# Mutational study of a minibinder against a gluconate 2-dehydrogenase subunit 3 family protein

The target, a gluconate 2-dehydrogenase subunit 3 family protein from Gammaproteobacteria, was represented by this sequence: MSNIIASNIFLSENENRTLMALLELIIPADIDRGMPSAADLDFVRYLEEFASKEIPAIKNELEILNNTAEEETGNPFFKLGNEEQREFCNQQRETNRRFVRTILVQTLNCYYQDDKVLTALGRKSGAPFPEGNEVLQGDLTLLDPVRKRGNIYRKWE

The starting design was an 81-residue minibinder: MKKSAAEELEAALEEIAENGDEDAREDAEAALALLKDAKKNPDKETIREVMRALTQIMVATGNEDWLEDAPEFFEELAAKR

Backbone model:
């Protein structure tokens, strides 16, 4: 309980709303595999423990995201509908290296070291890897592959 | 035609370790060493260290496209736990 209050000290209410929406978009839950969404993890606590130097940059990117959304649509990011949020995040991913370096990287690092996630992954026996392309498709729709070569799964060109 | 995400990652790290500038070569060599350790002992802390090193070097060297393959790789490591 007390740690929730400490997490809010670093982010404003609007920054928290923006972050939660982003985490849900970046890694949504996968109920069939028992995998939580990234928004279900304590991401701010992860930042405090393992990436506290990144917190100012993450705050700045959350504010930039809201300001850019407001300029382009008349509403801050956290007020957009889910499909608009998804489109806007994809645009940011492609055009904003700071967004990639801070929010996307830290989201992945937080998620794949989390005890609940690791337990869920360890429970799956016989999962094909690296030939298990379904994982790539289901987990990273915001990070649609724009590979120069080797469209493994979603596009055959 | 198709390589696993782990095979593509190791090849990219080896290329950076051989042909990168001095800082990138050191980071790639460190990442390869962490990867070797994580394959042997994939505990939570080792996975976290590998993930940090890999995401850092791939972003620093302009290989951000690898972030799309990272979940496949990390799921492979976690499955060995």
């Amino acid at each position: 309980m007390s740690n929730i209050i400490a997490s809010n000290i670093f982010l404003s209410e609007n920054e928290n709303r923006t972050l939660m929406a982003l985490l849900e978009l970046i890694i949504p839950a996968d109920i069939d595999r028992g995998m939580p969404s990234a928004a279900d993890l304590d991401f701010v606590r992860y930042l405090e423990e393992f990436a506290s130097k990144e917190i100012p940059a993450i705050k700045n990117e959350l504010e930039i995201l809201n300001n850019t959304a407001e300029e382009e649509t008349g509403n801050p990011f956290f007020k957009l509908g889910n499909e608009e949020q998804r489109e806007f995040c994809n645009q940011q991913r492609e055009t904003n290296r700071r967004f990639v370096r801070t929010i996307l990287v830290q989201t992945l690092n937080c998620y794949y070291q989390d005890d609940k996630v690791l337990t869920a992954l360890g429970r799956k026996s016989g999962a094909p890897f690296p030939e298990g392309n379904e994982v790539l498709q289901g987990d990273l729709t915001l990070l649609d592959p724009v590979r120069k070569r080797g469209n493994i799964y979603r596009k055959w060109e | 035609m198709k390589k696993s995400a782990a095979e593509e990652l190791e090849a990219a790290l080896e290329e950076i370790a051989e042909n990168g500038d001095e800082d990138a070569r050191e980071d790639a060599e460190a990442a390869l060493a962490l990867l070797k350790d994580a394959k042997k002992n994939p505990d939570k802390e080792t996975i976290r260290e590998v993930m940090r090193a890999l995401t850092q070097i791939m972003v620093a060297t302009g290989n951000e496209d690898w972030l799309e393959d990272a979940p496949e790789f990390f799921e492979e490591l976690a499955a060995k736990r």

The site was largely helical. It comprised nonpolar target residues such as Val105, Leu108, Tyr112 and Leu118, polar Asn109 and Gln113, charged Arg33, Arg93 and Asp115, and a loop bearing Leu121. The binder faced it with its third and fourth helices. Nothing was measured at the bench, and every structure and effect on binding was computed. All mutations were made in the binder, and each design was built from and compared with the running best.

## Lysine in place of Glu72

The design with lysine in place of Glu72 was flagged for lower predicted affinity. Glu72, in helix 4, had no stable contact with the target, and the mutant could not be placed reliably. No lost contact accounted for the cost of this charge reversal.

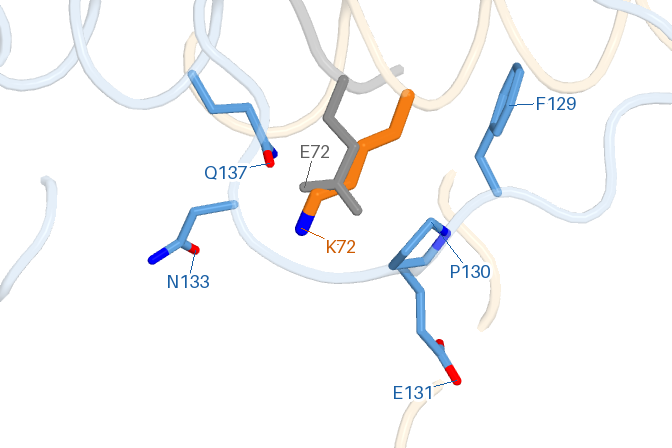
Lysine (orange) in place of Glu72 (gray), with target residues including Phe129 and Glu131 in blue. In every panel, a dashed line is a polar contact in that particular model; the text goes by what most predictions agree on, which may be fewer bonds.

## Tyrosine in place of Pro71

For tyrosine in place of Pro71, the computed consequence was poorer binding. The proline had rested against the target's Tyr112, whereas the mutant's position was uncertain. There may have been too little room for a second aromatic ring.

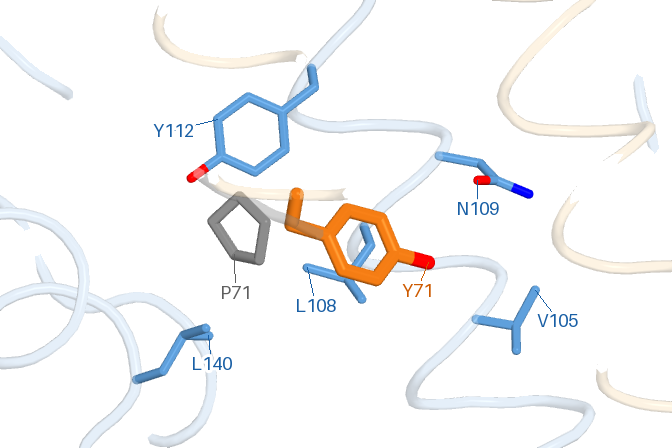
Tyrosine in place of Pro71, overlaid on the earlier pose with target Leu108, Asn109 and Tyr112.

## Leucine in place of Glu76

Leucine in place of Glu76 was expected to weaken binding. This helix 4 glutamate had no lasting partner on the target, and no dependable complex emerged with leucine, leaving the cause unresolved.

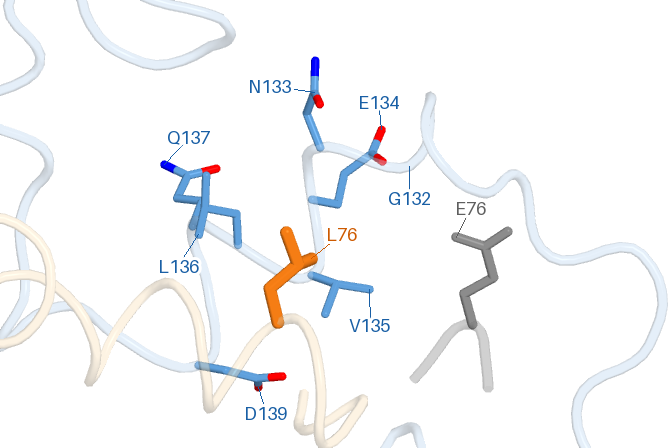
Leucine in place of Glu76, overlaid on the earlier pose with target Val135, Leu136 and Gln137.

## Lysine in place of Met51, glutamine in place of Pro71 and Glu75

With lysine at 51 and glutamine at 71 and 75, binding was predicted to be greatly weakened, and no clear binding mode remained. All three original residues had touched the target's Tyr112, and Glu75 had also formed a salt bridge with its Arg33. Polar replacements for nonpolar packing and the loss of a charge pair were both plausible causes, but could not be separated.

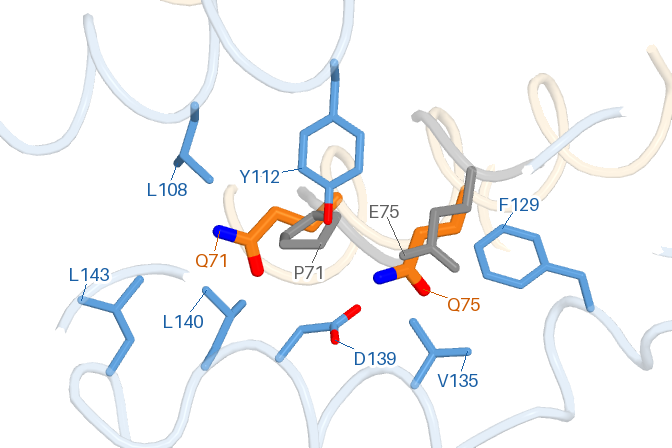
Glutamine in place of Pro71 and Glu75, overlaid on the earlier pose with target Leu108 and Tyr112.

## Histidine in place of Phe73

The predicted effect of histidine in place of Phe73 was weaker binding. Phe73 made no persistent target contact, and the mutant lacked a trustworthy pose. The phenyl ring may have supported the binder's own fold, although the contacts did not establish this.

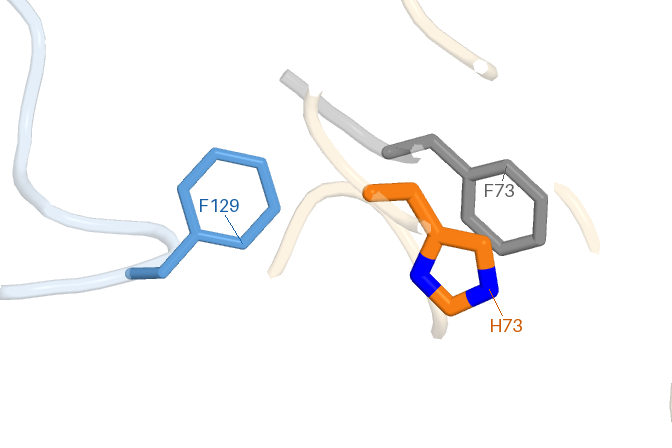
Histidine in place of Phe73, overlaid on the earlier pose with target Phe129.

## Serine in place of Glu68

With serine in place of Glu68, the binder's modelled hold on the target loosened. Glu68 had reached from helix 4 to form a salt bridge with the target's Arg93. The mutant's placement was unresolved, but a short, neutral serine could not have supplied that charge pair.

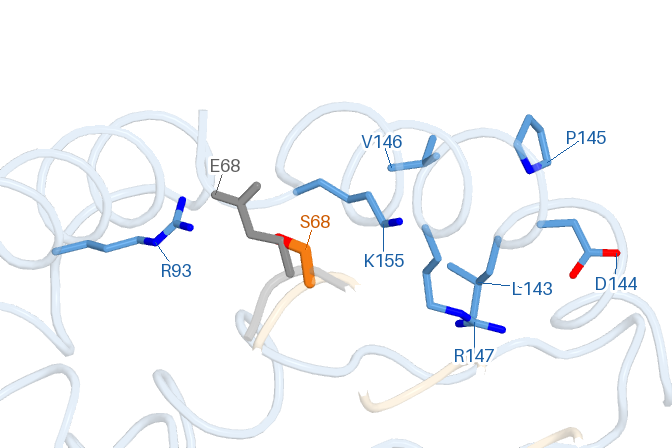
Serine in place of Glu68, with target Arg93, Asp144 and Arg147.

## Alanine in place of Glu75

Predicted affinity fell with alanine in place of Glu75, and the complex became ill-defined. Besides pairing with the target's Arg33, the glutamate had hydrogen-bonded to Tyr112 and lain against Tyr112 and Leu121. A methyl group offers neither charge nor hydrogen bonding, which suggested that the carboxylate mattered.

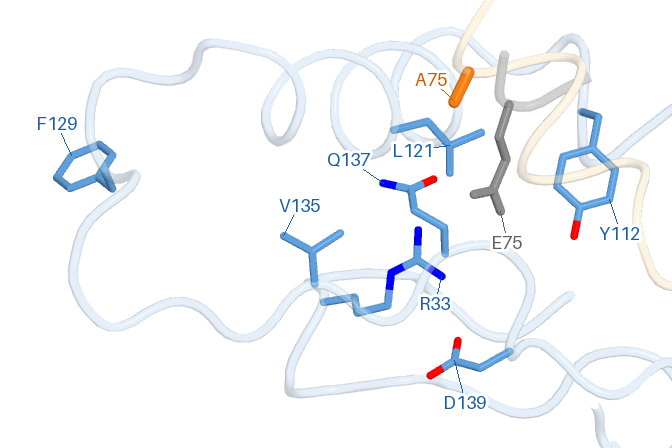
Alanine in place of Glu75, with target Arg33, Tyr112 and Leu121.

## Asparagine in place of Thr55, leucine in place of Glu64, isoleucine in place of Glu68

The combination of Asn55, Leu64 and Ile68 had much worse predicted binding and no reliable pose. Thr55, in helix 3, had contacted the target's Val105 and hydrogen-bonded to Asn109, while Glu64 and Glu68 had paired with Arg97 and Arg93, respectively. Removing two acids opposite arginines was probably costly, though no single mutation could be blamed.

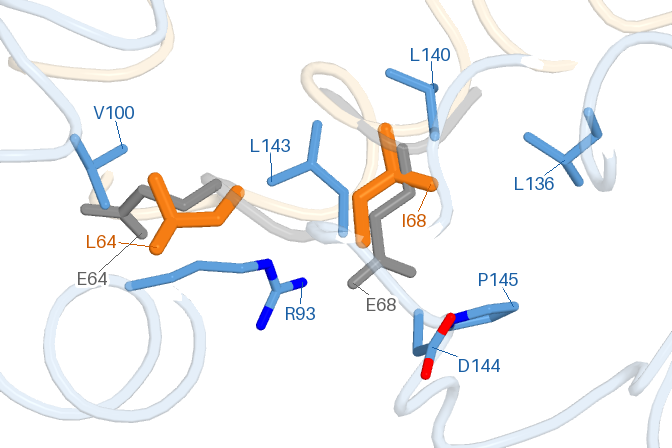
Leucine in place of Glu64 and isoleucine in place of Glu68, overlaid on the earlier pose with target Arg93 and Val100.

## Tyrosine in place of Asp69 and Pro71, alanine in place of Glu76

Tyrosines at 69 and 71 with alanine at 76 were expected to weaken binding. Of the original residues, only Pro71 had consistently touched the target, at Tyr112, and the mutant's contacts were indeterminate. The result resembled that of Tyr71 alone, so the other two mutations had provided no evident rescue.

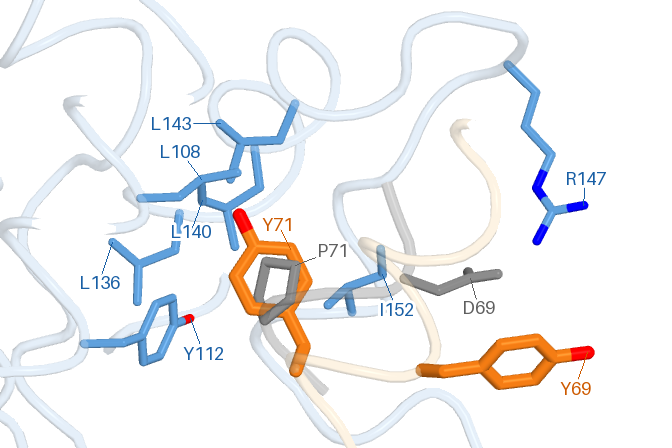
Tyrosine in place of Asp69 and Pro71, with target Leu108, Tyr112 and Leu143.

## Alanine in place of Val59, leucine in place of Phe74, aspartate in place of Glu75

With Ala59, Leu74 and Asp75, predicted binding was greatly improved, and this design became the running best. Val59 had lain against the target's Arg101, whereas alanine only grazed Val105. Leu74 retained the phenylalanine's packing on Tyr112. Asp75 kept the Arg33 salt bridge and Leu121 contact, but exchanged its interactions with Tyr112 for a hydrogen bond to the Gly122 backbone.

The binder also shifted. Its Lys44 gained packing and a hydrogen bond with Thr119, and its Arg48 a hydrogen bond to the Gln113 backbone, while packing of Lys44 on Asp115, Arg48 on Phe50 and Met51 on Asn109 was lost. Three smaller side chains may have let the helices seat more closely, but the credit belonged to the set.

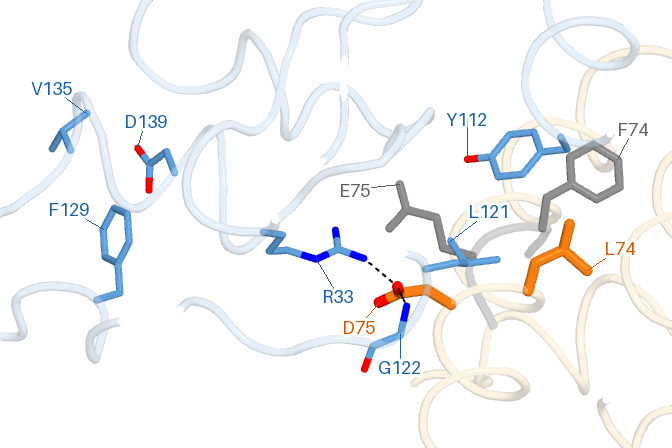
Leucine in place of Phe74 and aspartate in place of Glu75, with target Arg33, Tyr112, Leu121 and Gly122.

## Lysine in place of Ile47

The expected effect of lysine in place of Ile47 was far weaker binding. The isoleucine, in helix 3, had packed against the target's Leu118, and the mutant found no convincing orientation. A flexible, charged chain was presumably a poor substitute in this hydrophobic contact.

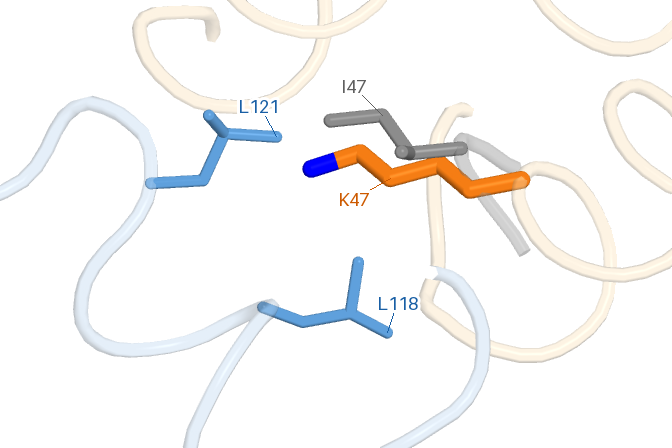
Lysine in place of Ile47, with target Leu118 and Leu121.

## Tyrosine in place of Asp65

With tyrosine in place of Asp65, the computed hold on the target tightened, and the mutation was carried forward. Neither residue at this loop position engaged the target consistently, so the contacts did not explain the gain.

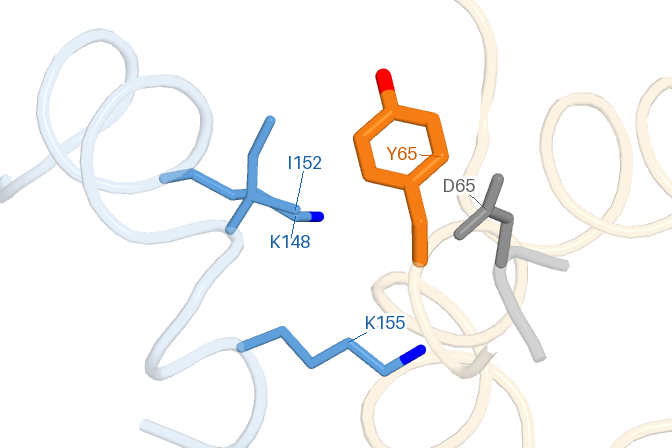
Tyrosine in place of Asp65, with target Lys148, Ile152 and Lys155.

## Alanine in place of Pro71

Predicted affinity rose with alanine in place of Pro71, which joined the running best. By now the proline only brushed the target's Tyr112, and alanine did the same. Alanine may have stabilized helix 4 by restoring the backbone amide hydrogen that proline lacks, without the bulk of the tyrosine or glutamine tried earlier.

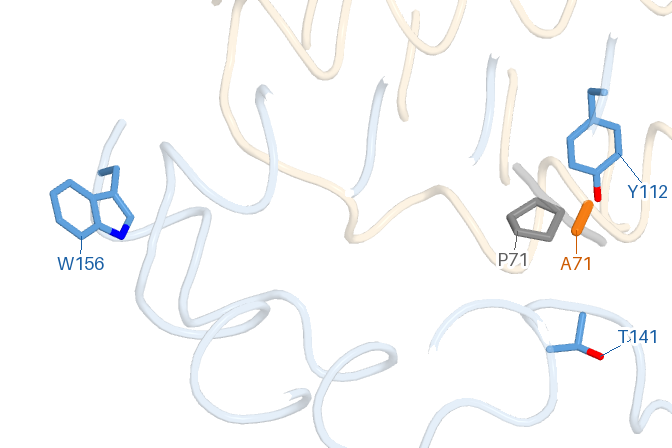
Alanine in place of Pro71, with target Tyr112, Thr141 and Trp156.

## Phenylalanine in place of Ala79

For phenylalanine in place of Ala79, the computed consequence was much poorer binding. Alanine had sat against Gly122 in the target's loop, whereas the ring met Lys124. The binder moved, and its Arg81 lost hydrogen bonds to the backbone of Leu118 and Leu121. The larger side chain apparently pushed the end of helix 4 off its seat.

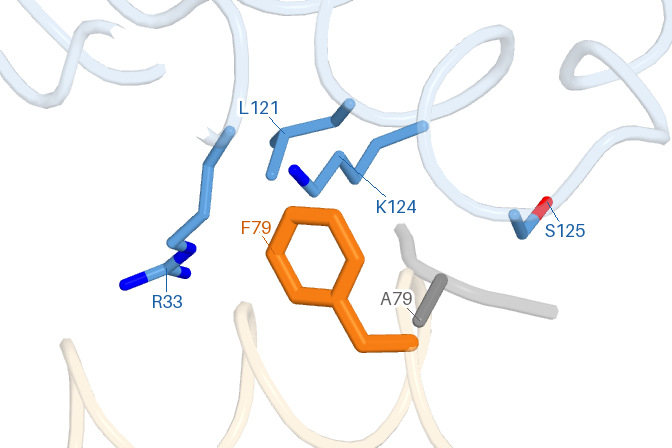
Phenylalanine in place of Ala79, with the old binder overlaid on the new pose beside target Leu121 and Lys124.

## Lysine in place of Arg48, serine in place of Thr61 and Arg81

Lysine at 48 with serine at 61 and 81 was expected to weaken binding severely, and gave no dependable complex. Arg48 had bonded to the target's backbone at Gln113, and Arg81 at Leu118 and Leu121, while Thr61 had only skimmed Arg97 and Arg101. Losing two guanidinium groups, each able to donate several hydrogen bonds, was a plausible cause, but neither was tested alone.

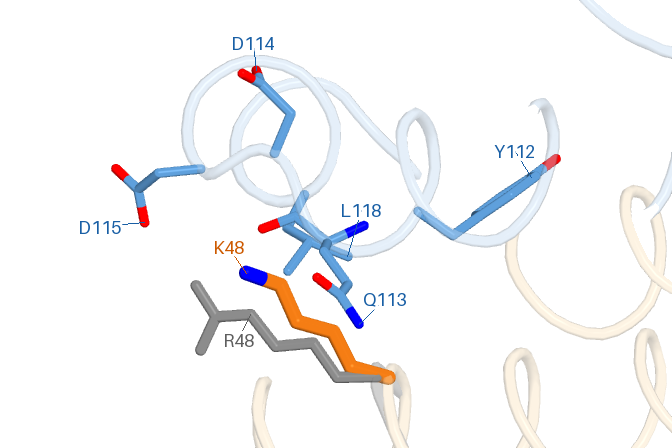
Lysine in place of Arg48, overlaid on the earlier pose with target Gln113, Asp115 and Leu118.

## Alanine in place of Ile47

With alanine in place of Ile47, predicted binding was far weaker than in the running best. Packing on the target's Leu118 dwindled to a faint contact and the binder shifted, bringing its Ala59 onto Val105. Together with the lysine result, this implied that position 47 needed both bulk and hydrophobicity.

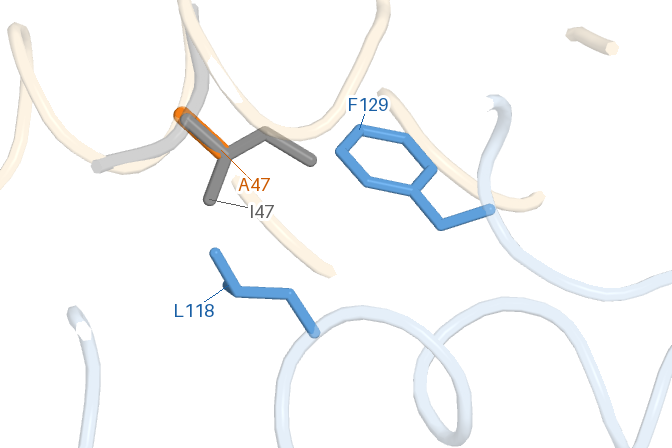
Alanine in place of Ile47, with the old binder overlaid on the new pose beside target Leu118 and Phe129.

## Serine in place of Leu74

The predicted effect of serine in place of Leu74 was much weaker binding. Leucine had packed on the target's Tyr112, but serine scarcely reached Tyr112 or Leu121, and the binder's Arg48 lost its bond to the Gln113 backbone. New contacts from Ala59 to the target's Val105 and from the Ala60 backbone to its Arg101 did not compensate. The tyrosine ring seemed to need a substantial nonpolar partner.

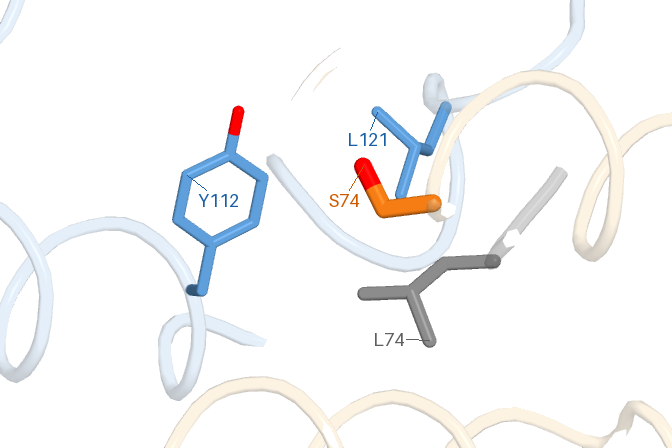
Serine in place of Leu74, with target Tyr112 and Leu121.

## Arginine in place of Glu15, valine in place of Glu72, proline in place of Asp75

With Arg15, Val72 and Pro75, the modelled hold loosened sharply and the pose became uncertain. Neither glutamate had a regular target partner, but Asp75 had engaged Arg33 and the Gly122 backbone. Proline removed that carboxylate and may have distorted helix 4, though its contribution was not isolated.

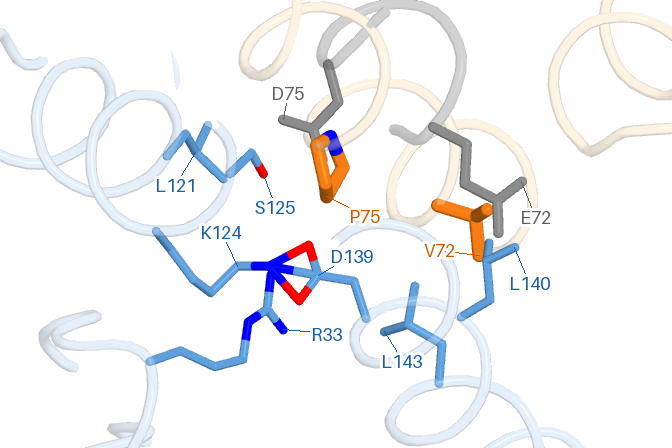
Proline in place of Asp75 and valine in place of Glu72, with target Arg33, Leu121 and Lys124.

## The overall best design and the preferences of the site

The overall best design carried Ala59, Tyr65, Ala71, Leu74 and Asp75. It was predicted to bind far better than the starting design, with a confidently modelled interface, and had this sequence: MKKSAAEELEAALEEIAENGDEDAREDAEAALALLKDAKKNPDKETIREVMRALTQIMAATGNEYWLEDAAEFLDELAAKR

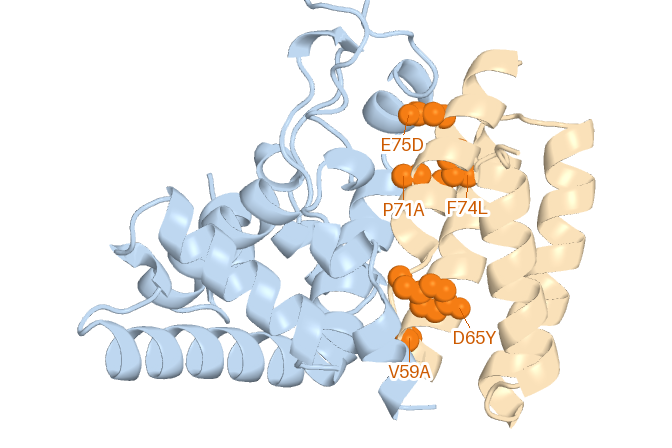
The final complex, with the target pale blue, the binder pale orange and side chains that differ from the start as orange spheres.

The predictions favored sizeable hydrophobic side chains at binder positions 47 and 74, against the target's Leu118 and Tyr112. Met51 also covered Tyr112, and Met58 and Leu67 met the nonpolar patch around Leu108, although none of these three was varied alone.

Around this core, the predictions favored an acid at 75 facing Arg33, and designs that kept Glu68. The binder's Glu64 and Lys44 formed the other final salt bridges, with Arg93 and Asp115. Thr55 hydrogen-bonded to Asn109, and Arg48 and Arg81 to the target's backbone, but their individual importance was untested.

Alanine was preferred at 71 and at 79, beside Tyr112 and Gly122 respectively, and tyrosine at 65 for reasons unknown. The predictions argued against aromatic bulk at 71 or 79, small or polar residues at 47 or 74, and loss of the charge at 75. They also cautioned against assuming that positions without target contacts, such as 72, 73 and 76, could be changed freely.